The target is a phage head-tail connector protein from Coriobacteriales, and the sequence shown may be one domain of it: MALLDEVRSAVRVSDGYYDPELKTLIDAALFDMQNKGVLKEFIGDDENSYPAIVKQAIVLFAKANFGLDNDEADRFMRTYNVIVCSLLNGTGGIAGVGK
The binder is an antibody Fv, with each chain numbered sequentially from its first residue; the starting design is: VH: QVQLVQSGAEVKKPGSSVKVSCKASGGYLFGKAIGWVRQAPGQGLEWVGSVIVLYGTTNYARKFQGRVTITADKSSNIAYMELTSLRFEDTAVYYCARALGGSGGDPDSVLYGYLAVWGQGTTVTVSS VL: QSALTQPPSASGSPGQSVTISCTGTYNDIGDGDRISWYQQHAGKVPKLMIFEASFRASGVPDRFSGSKSGNTASLTVSGLQAEDEADYYCSSVDESLGEWVFGGGTKLTVL

Predicted starting complex, target first:
């Protein structure tokens, strides 16, 4: 299943009408992860090479930022940031967990 | 809550230029587009142009082509609109607005969504 | 001229329904479904009311409704109230120009 299809399903839209926004949000999540230091091997040009946890991060970013208002945006972004911290640690736990 | 805060009012002479800023707080611009709309006194809304913040891709209304430059700094969450060779007819309130929707990463796309979050407006007065 | 035509004014009494039309040049409103409606009270910033022809923006009362038929979009305000007195603008993409455009606006007066 293509990444765009996963994101579309996650934000509960049924057709391609919102694809321009969803594609932009995918690119924004990748930009944010790269800007924070996530290695290219996890977020490179080939989406078929993305680890499942990277795809989850992209989905959470899109859910937080898609549409008009989203009362759950802060929760989605917190989970997104937890995943990003895990990717930055490479092998370890999530930074700040249990603290 | 996303808020768009614009720079303050400007009084300009004909032939000069103005640069209006639009800063987002409480949210991100780099996954969205910023549109610019103006309204002359007693008149309707008029589209000026837009930028897709992540890509820097712009679309300008033909009326303003050659006189307007719209930019964005995605790292600082600020967009800008600069209008040059000002005329008396450019006297207006200039609004920025964050679009609901996007271009899908297509640099040639001129389609974007609906203007959901609006700045407070910046009054530009052109007088001699 | 705007590619989107609105009546310059509309009026109704409290409790009545008023419909404001937005008609494009042939096919301007077609299958795009990118029609939006904005409300602007005097001296205030515009507010998104309806997007995608018929969806209400967050916080917009359900007495505001939008529809599209053929080359005409409609904004209907039912149960008209005094605070509905405002200017209303439709907006869409002009596909021939590749530009986002606004209608000329309709001043809604509550009698």
């Amino acid at each position: 299943m293509a990444l765009l299809d996963e994101v579309r399903s996650a934000v509960r839209v049924s057709d391609g009408y919102y694809d321009p926004e969803l594609k932009t949000l995918i690119d924004a999540a990748l930009f944010d992860m790269q800007n924070k230091g996530v290695l290219k091997e996890f977020i490179g040009d080939d989406e078929n090479s993305y680890p499942a946890i990277v795809k989850q991060a992209i989905v959470l970013f899109a859910k937080a930022n898609f549409g008009l208002d989203n009362d759950e945006a802060d929760r989605f972004m917190r989970t997104y940031n937890v995943i990003v911290c895990s990717l930055l640690n490479g092998t370890g736990g999530i930074a700040g967990v249990g603290k | 809550q996303v808020q768009l805060v614009q720079s303050g009012a400007e009084v300009k002479k004909p032939g000069s230029s103005v640069k209006v800023s639009c800063k987002a707080s409480g949210g991100y611009l780099f996954g969205k587009a910023i549109g610019w709309v103006r309204q002359a006194p007693g008149q309707g809304l008029e589209w000026v142009g837009s930028v897709i913040v992540l890509y820097g891709t712009t679309n300008y209304a033909r009326k303003f082509q050659g006189r307007v430059t719209i930019t964005a700094d995605k790292s600082s969450n600020i967009a800008y609109m600069e209008l040059t060779s000002l005329r008396f007819e450019d006297t207006a309130v200039y609004y920025c607005a964050r679009a609901l929707g996007g271009s899908g990463g297509d640099p040639d796309s001129v389609l974007y969504g609906y203007l959901a979050v609006w700045g407070q407006g910046t009054t530009v007065t052109v007088s001699s | 001229q705007s590619a989107l035509t609105q009546p310059p004014s509309a009026s109704g009494s409290p409790g009545q329904s008023v419909t404001i039309s937005c008609t494009g040049t042939y096919n301007d409103i077609g299958d795009g479904d990118r029609i939006s409606w904005y409300q602007q009270h005097a001296g205030k910033v515009p507010k998104l009311m309806i997007f995608e022809a018929s969806f209400r923006a967050s916080g917009v009362p359900d007495r505001f409704s939008g529809s599209k038929s053929g080359n005409t979009a409609s904004l209907t305000v039912s149960g008209l109230q005094a605070e509905d007195e405002a200017d209303y603008y439709c907006s869409s993409v002009d596909e021939s120009l590749g530009e986002w455009v606004f209608g000329g606006g309709t001043k809604l007066t509550v009698l």
The structures here are computed models, and each outcome is a predicted change in binding, not a measured one.

The first mutant carried three edits: G31K and G101P in the heavy chain, and W100A in the light chain. Heavy Gly31, in CDR-H1, lay close to the target's Thr24, Leu25 and Ala28 with only slight contact. Heavy Gly101, in CDR-H3, used its backbone to hydrogen-bond to target Glu21. Light Trp100, in CDR-L3, had no steady contact with the target. With these edits examined together, binding was predicted to be diminished, and the baseline remained the starting design. The model gave no reliable placement for the new side chains. Proline restricts the backbone, so G101P may have disturbed the link to Glu21, but the three edits cannot be separated.

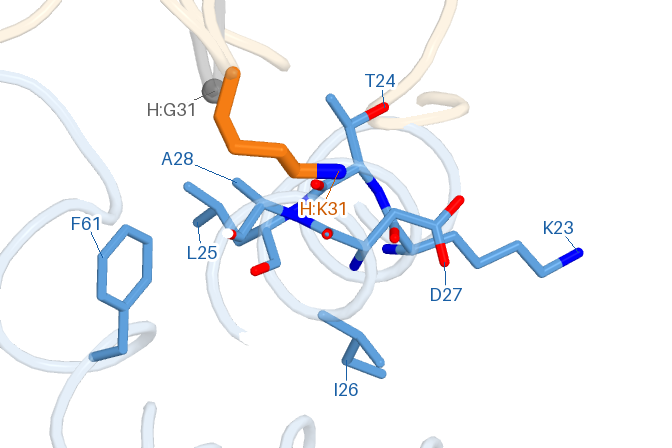
Heavy G31K, with the variant laid onto the earlier design's pose: old side chain gray, new one orange, and target residues including Thr24, Leu25 and Ala28 blue. Only one of the repeated predictions is pictured each time, with dashes for its possible hydrogen bonds; some don't hold up in repeat predictions, and the text doesn't count them.

The next mutant paired two heavy-chain edits, F30Y in CDR-H1 and A116V in CDR-H3. Phe30 packed against the target's Ala28, Phe31, Asp32 and Phe61, while Ala116 only grazed Leu68. Placed in the baseline, the pair was predicted to shift binding favorably, and it was carried forward. Tyr30 kept its packing on Ala28, Phe31 and Asp32, gave up Phe61, and gained a hydrogen bond to Asp32. Val116 had no steady contact. The pose also moved: heavy Lys32 lost its salt bridge with Glu21, while heavy Ser109 gained a hydrogen bond to that same residue. A likely contributor is the tyrosine hydroxyl, which gave the ring a polar partner in Asp32.

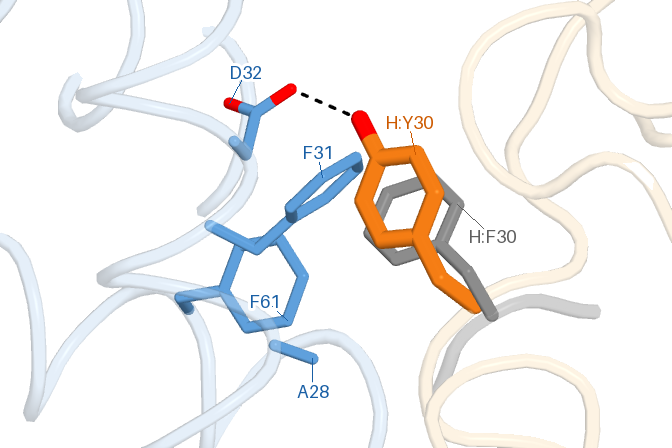
Heavy F30Y beside target residues Ala28, Phe31, Asp32 and Phe61.

The third mutant combined heavy L54F, heavy S109G and light S58L. Heavy Leu54, in CDR-H2, packed on the target's Asp27, Ala28 and Phe31. Heavy Ser109, in CDR-H3, hydrogen-bonded to Glu21, and light Ser58, in CDR-L2, sat at the edge of Leu68 and Asp69. The predicted binding call was strongly weakened relative to the baseline, which was kept. None of the three new residues could be placed with confidence. Glycine has no side chain with which to replace the serine's hydrogen bond, which may be part of the reason.

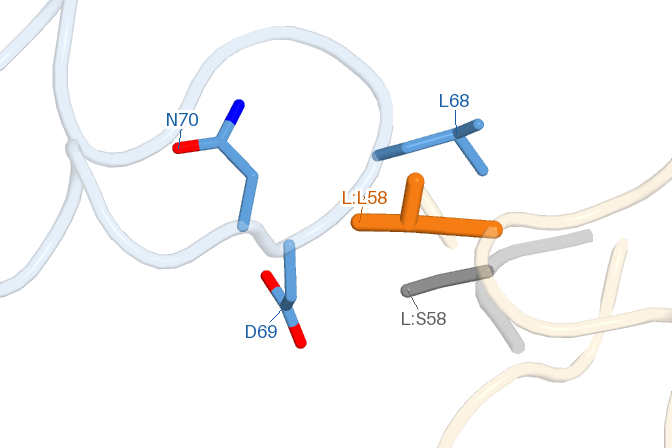
Light S58L, with the variant laid onto the earlier design's pose, near target residues Leu68, Asp69 and Asn70.

Another mutant joined heavy G31S to heavy S109N. Gly31 was still only lightly touching Thr24, Leu25 and Ala28, and Ser109 still hydrogen-bonded to Glu21. This mutant was predicted to bind the target far less avidly than the baseline, so neither edit was kept. The model was unsure where either new side chain went. Asparagine is polar too, so a loss of polarity at 109 cannot be the explanation; the added bulk at one or both sites is a possible one.

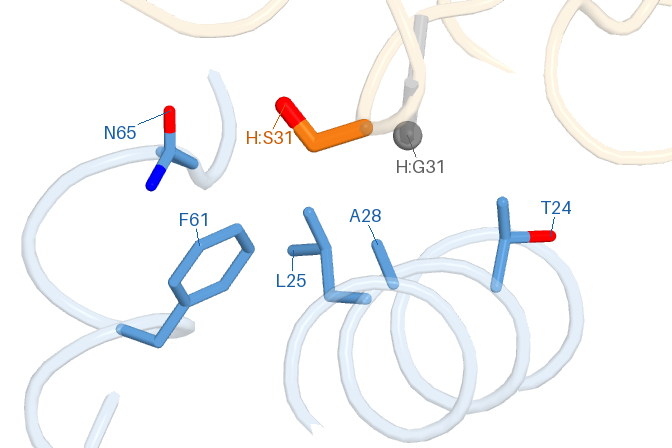
Heavy G31S near target residues Thr24, Leu25, Ala28, Phe61 and Asn65.

Then came a heavy-chain trio: L54F, L100I and Y112F. Leu54 packed on Asp27, Ala28 and Phe31; Leu100, in CDR-H3, packed on Gly67 and Leu68; Tyr112, also in CDR-H3, made only slight contact with Glu21. The edits seemed, by prediction, to hurt binding, and the baseline stood. Yet Phe54 held all three of leucine's partners, Ile100 added Glu21 to its own, and Phe112 packed on Pro20 and Glu21. Elsewhere, as the pose shifted, heavy Gly102 lost its backbone hydrogen bond to Glu21 and heavy Ser103 lost its packing on Pro20 and Glu21. Those losses may have outweighed the gains.

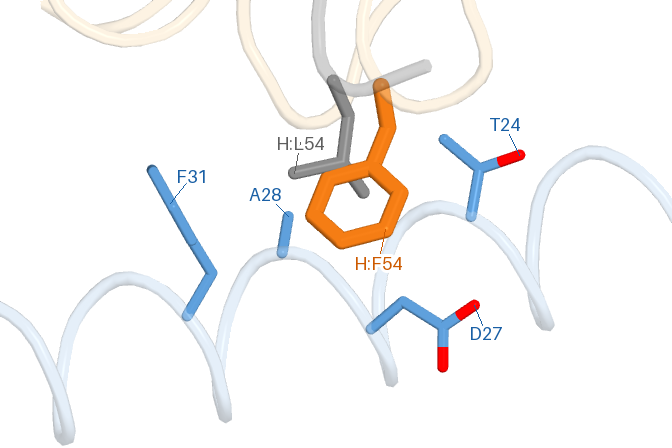
Heavy L54F against target residues Thr24, Asp27, Ala28 and Phe31.

The following mutant held heavy L100I, heavy S103P and light S58R. Heavy Leu100 packed on Gly67 and Leu68. Heavy Ser103 packed on Pro20 and Glu21, and its backbone hydrogen-bonded to Glu21. Light Ser58 lay at the margin near Leu68 and Asp69. Scoring suggested poorer binding to the target, and the baseline did not change. The new contacts could not be modelled reliably. Proline's constraint on the backbone may have upset the Glu21 contact, though the other two edits might share the blame.

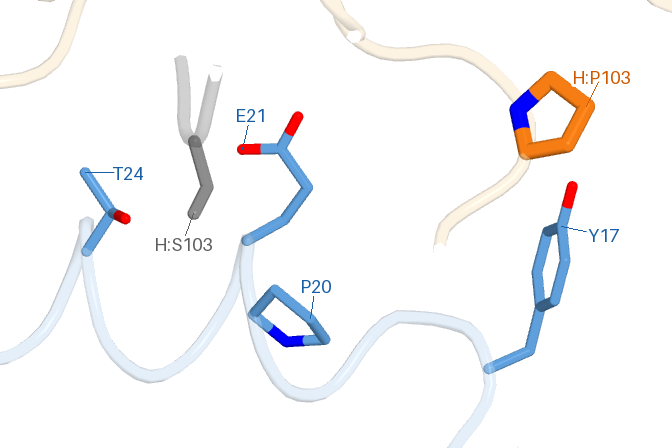
Heavy S103P, with the variant laid onto the earlier design's pose, near target residues Tyr17, Pro20, Glu21 and Thr24.

Three heavy-chain edits made up the next mutant: Y28F, Y30F and L54A. Tyr28, in CDR-H1, hydrogen-bonded to Lys36 and packed on Met77. Tyr30 packed on Ala28, Phe31 and Asp32 and hydrogen-bonded to Asp32. Leu54 covered Asp27, Ala28 and Phe31. With these edits examined together, binding was predicted to be greatly diminished, and none was adopted. The modelled positions were too uncertain to read. Both phenylalanines lack the hydroxyl needed for the old hydrogen bonds, and alanine offers less apolar surface than leucine, so each edit could plausibly have cost something.

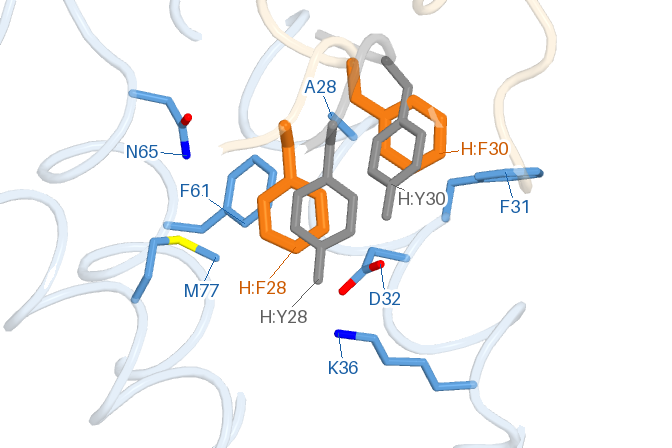
Heavy Y28F and Y30F near target residues including Phe31, Asp32, Lys36 and Met77.

Next, heavy L54D was joined with heavy Y55E, both in CDR-H2. Leu54 packed on Asp27, Ala28 and Phe31, while Tyr55 packed on Thr24 and hydrogen-bonded to Asp27. Placed in the baseline, the pair was predicted to shift binding strongly and unfavorably, and it was dropped. No dependable contacts emerged for either acid. The likely problem is charge: two negative side chains were introduced beside the target's own Asp27.

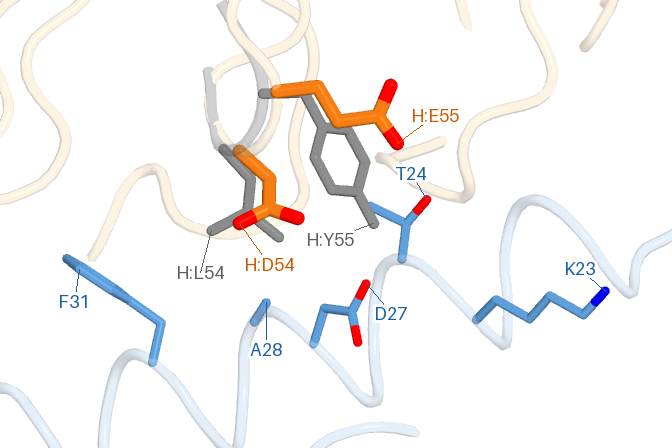
Heavy L54D and Y55E, with the variant laid onto the earlier design's pose, near target residues Thr24, Asp27, Ala28 and Phe31.

A further mutant brought together heavy Y30W, Y55T and L100H. Tyr30 had its packing on Ala28, Phe31 and Asp32 and its hydrogen bond to Asp32; Tyr55 touched Thr24 and hydrogen-bonded to Asp27; Leu100 packed on Gly67 and Leu68. The predicted binding call was much weakened relative to the baseline, which stayed in place. The new side chains had no trustworthy positions. Threonine keeps a hydroxyl but loses tyrosine's ring and reach, one possible cost among three changes.

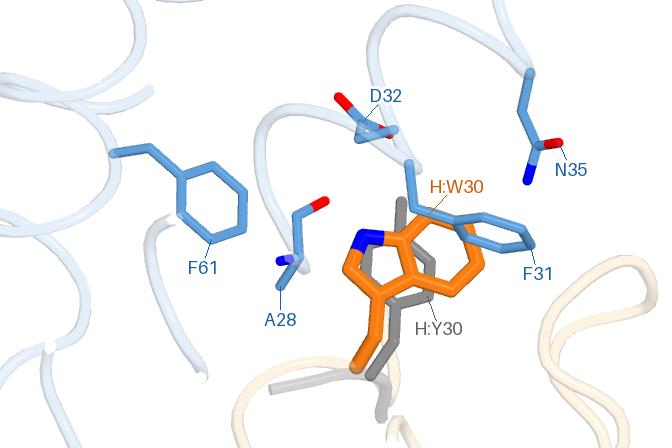
Heavy Y30W near target residues Ala28, Phe31, Asp32, Asn35 and Phe61.

The mutant after that contained heavy Y28F, L54D and Y55D. The old residues were Tyr28, bonded to Lys36 and packed on Met77; Leu54, on Asp27, Ala28 and Phe31; and Tyr55, on Thr24 and hydrogen-bonded to Asp27. It was predicted to bind far less avidly than the baseline, which was retained. Again the contacts could not be resolved. Two aspartates near Asp27 would be expected to repel it, though Y28F may also have contributed.

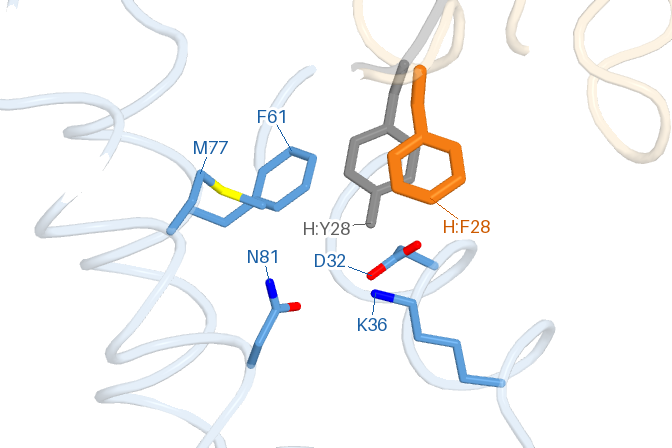
Heavy Y28F, with the variant laid onto the earlier design's pose, near target residues Asp32, Lys36, Phe61, Met77 and Asn81.

Three CDR-H3 edits were then grouped: heavy G102A, S103H and S109D. All three original residues met Glu21: Gly102 and Ser103 hydrogen-bonded to it through their backbones, Ser103 also packed on it and on Pro20, and Ser109 hydrogen-bonded to it. By prediction, the edits seemed to hurt binding badly, and the baseline was left alone. The rebuilt loop was not modelled with confidence. Placing an aspartate close to Glu21 probably introduced repulsion, while the two bulkier replacements may have crowded the loop.

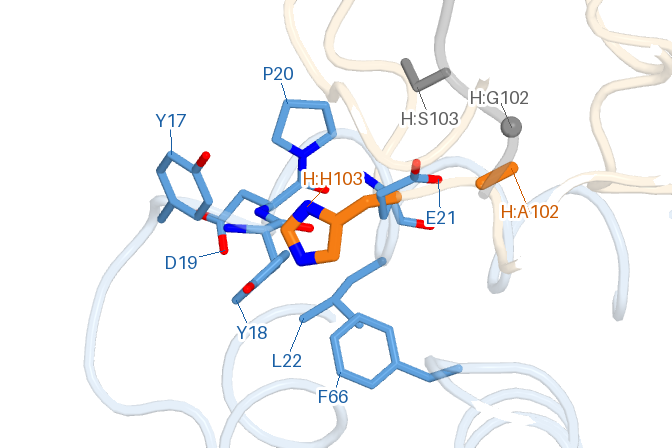
Heavy G102A and S103H, with the variant laid onto the earlier design's pose, near target residues including Tyr17, Pro20 and Glu21.

Heavy Y28F returned, this time with heavy S103P. Tyr28 hydrogen-bonded to Lys36 and packed on Met77; Ser103 packed on Pro20 and Glu21 and hydrogen-bonded to Glu21 through its backbone. Scoring suggested poorer binding, and the pair was not kept. Phe28 now packed on Phe61 instead, and Pro103 had no steady contact. The hydrogen bonds from Gly102's backbone and from Ser109 to Glu21 also disappeared. The weakened hold on Glu21 is a reasonable explanation, alongside the lost bond to Lys36.

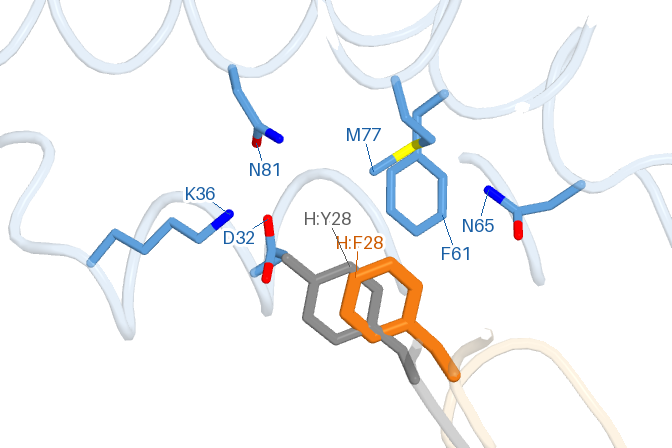
Heavy Y28F near target residues Asp32, Lys36, Phe61, Asn65, Met77 and Asn81.

Another CDR-H3 mutant paired heavy S103L with heavy L111I. Ser103 had its packing on Pro20 and Glu21 and its backbone hydrogen bond to Glu21, while Leu111 packed on Tyr18 and Glu21. With the two edits examined together, binding was predicted to be greatly diminished, and the baseline was unchanged. Neither side chain had a dependable position. L111I is a modest swap between apolar residues; the larger, apolar Leu103 beside charged Glu21 may have been the harder one to accommodate.

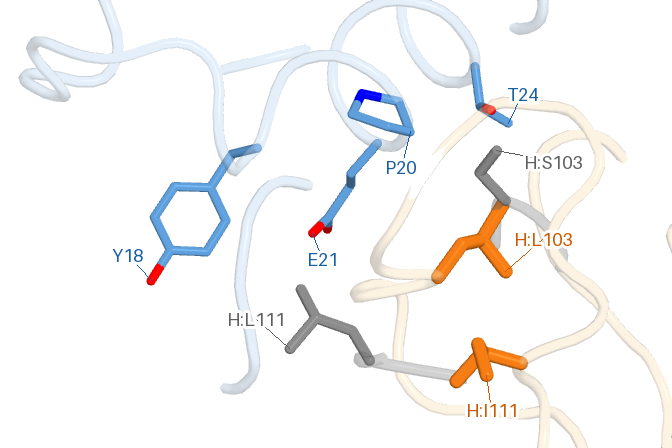
Heavy S103L and L111I near target residues Tyr18, Pro20, Glu21 and Thr24.

The next mutant carried heavy L54M, L100M and S103G. Leu54 packed on Asp27, Ala28 and Phe31, Leu100 on Gly67 and Leu68, and Ser103 on Pro20 and Glu21, with its backbone bond to Glu21. Placed in the baseline, the trio was predicted to shift binding favorably, and all three edits were carried forward. Both methionines kept every partner of the leucines they replaced. Gly103 gave up the side-chain packing but kept the backbone hydrogen bond, and heavy Val116 began to pack on Leu68. Methionine's flexible apolar chain probably suited these surfaces, though the contacts do not show which edit mattered most.

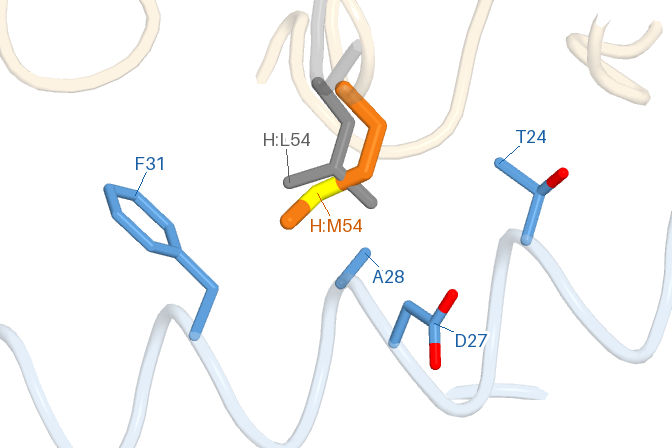
Heavy L54M against target residues Thr24, Asp27, Ala28 and Phe31.

From this new baseline, heavy Y55E, M100L and D106S were combined. Tyr55 packed on Thr24 and Asp27 and hydrogen-bonded to Asp27; Met100 packed on Gly67 and Leu68; Asp106, in CDR-H3, only brushed Pro20. The predicted binding call was strongly weakened relative to the baseline, which was kept. Glu55 retained just a slight touch on Thr24, Leu100 held only Leu68, and Ser106 was no closer than before. The pose shifted, and the hydrogen bonds to Glu21 from Gly102, Gly103 and Ser109 were lost. Repulsion between Glu55 and Asp27 is a likely factor.

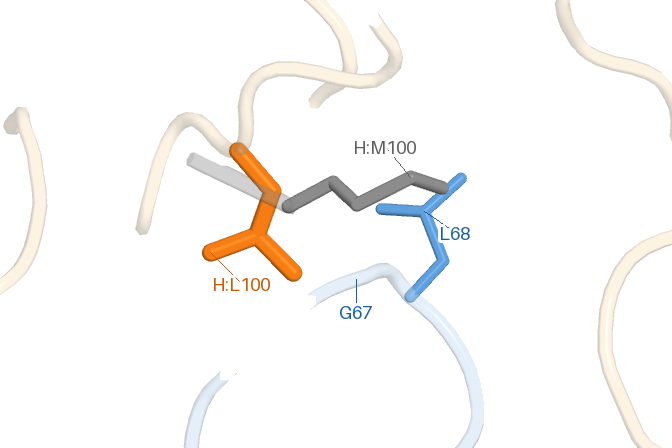
Heavy M100L near target residues Gly67 and Leu68.

Then heavy G31Y, K32L and G102Y were tried together. Gly31 was in light contact with Thr24, Leu25 and Ala28; Lys32, in CDR-H1, hydrogen-bonded to the backbone of Asn65; Gly102's backbone hydrogen-bonded to Glu21 and Thr24. This mutant was predicted to bind far less avidly than the baseline, so the edits were discarded. Their new contacts were unclear. Leucine cannot form lysine's hydrogen bond, and two glycines had become large tyrosines in close quarters.

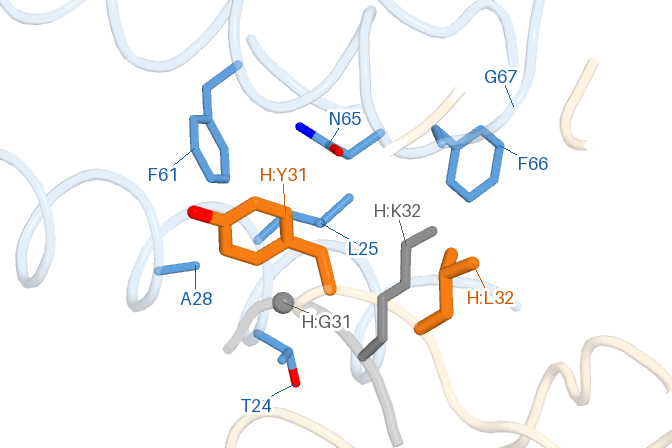
Heavy G31Y and K32L near target residues including Thr24, Ala28, Phe61 and Asn65.

Heavy D108L was next combined with light E52W and light S58H. Heavy Asp108, in CDR-H3, had no steady contact; light Glu52, in CDR-L2, hydrogen-bonded to Tyr17; light Ser58 packed on Leu68. By prediction the edits seemed to hurt binding, and the baseline held. Leu108 also found no partner, Trp52 packed on Tyr18 in place of the bond to Tyr17, and His58 only skimmed Leu68 and Asp71. Heavy Ser109 lost its hydrogen bond to Glu21. Fewer polar links may explain the result.

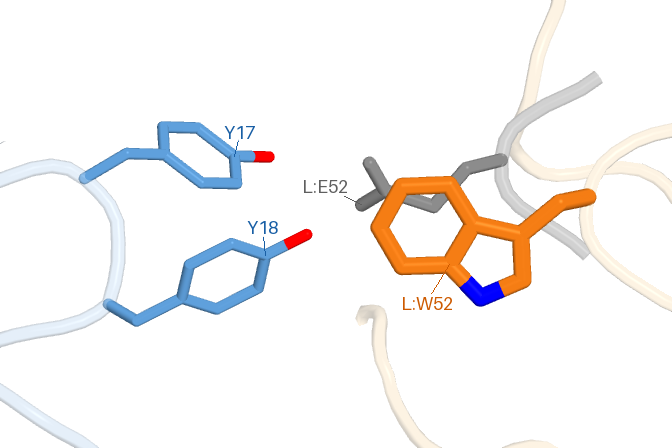
Light E52W near target residues Tyr17 and Tyr18.

One more mutant combined heavy G101H, heavy G113H and light A57P. Heavy Gly101 barely reached Glu21, heavy Gly113, also in CDR-H3, had no steady contact, and light Ala57, in CDR-L2, just met Leu68. Scoring suggested better binding to the target, and the edits joined the baseline. His101 packed on Pro20, Glu21 and Thr24 and hydrogen-bonded to all three; His113 packed on and hydrogen-bonded to Tyr17; Pro57 packed on Leu68. The pose shifted, trading the backbone bonds of Gly102 and Gly103 to Glu21 for one between the backbones of Gly103 and Tyr17. The histidines, both aromatic and polar, probably supplied much of the new contact.

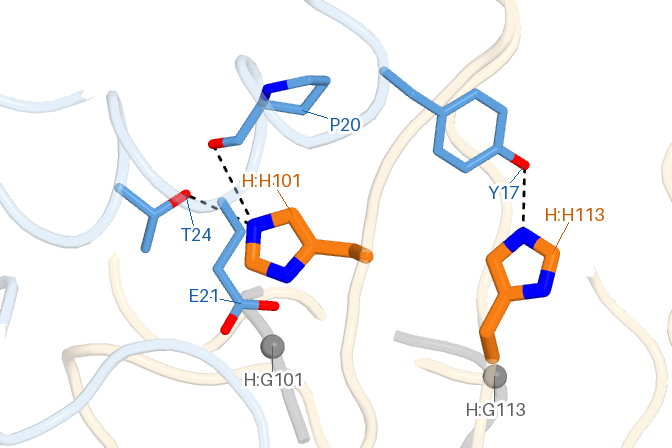
Heavy G101H and G113H, with the old binder laid onto the new pose, near target residues Tyr17, Pro20, Glu21 and Thr24.

That last mutant was the best overall, predicted to bind far better than the starting design, with moderate confidence in its modelled interface: VH: QVQLVQSGAEVKKPGSSVKVSCKASGGYLYGKAIGWVRQAPGQGLEWVGSVIVMYGTTNYARKFQGRVTITADKSSNIAYMELTSLRFEDTAVYYCARAMHGGGGDPDSVLYHYLVVWGQGTTVTVSS VL: QSALTQPPSASGSPGQSVTISCTGTYNDIGDGDRISWYQQHAGKVPKLMIFEASFRPSGVPDRFSGSKSGNTASLTVSGLQAEDEADYYCSSVDESLGEWVFGGGTKLTVL

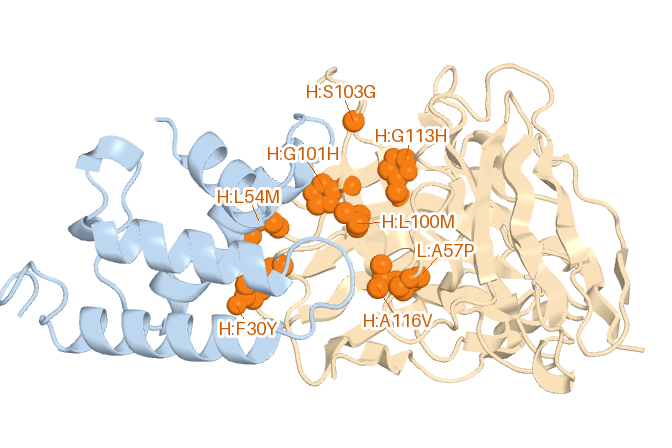
The whole final complex, with the target pale blue, the binder pale orange, and the side chains that differ from the start shown as orange spheres.

What does this target want from a binder? Every mutant carried more than one edit, so these lessons concern what the predictions favor, not proven single effects. Against Asp27, Ala28 and Phe31, they favor a flexible apolar side chain at heavy 54: methionine was kept, while mutants with phenylalanine, alanine or aspartate there all fell. Tyrosine is favored at heavy 30, where it meets Phe31 and Asp32, and at heavy 55, where it meets Thr24 and Asp27. Acids at 54 or 55 are best avoided, since Asp27 is already negative. Heavy Tyr28 and Lys32 also look worth keeping.

Around Glu21, the favored loop is compact and polar. Glycine was accepted at heavy 103, while mutants with proline, histidine or leucine there fell, as did every mutant that changed Ser109 or Gly102. Histidine suited heavy 101 and 113, giving contacts with Pro20, Glu21, Thr24 and Tyr17. Near Gly67 and Leu68, methionine at heavy 100 was favored over the isoleucine, histidine and leucine tried, always in company. On the light chain, proline at 57 was accepted beside Leu68, while replacing Glu52 or Ser58 came only with losses. Bulk at heavy Gly31 is also best avoided: lysine, serine and tyrosine each appeared in a mutant that fell.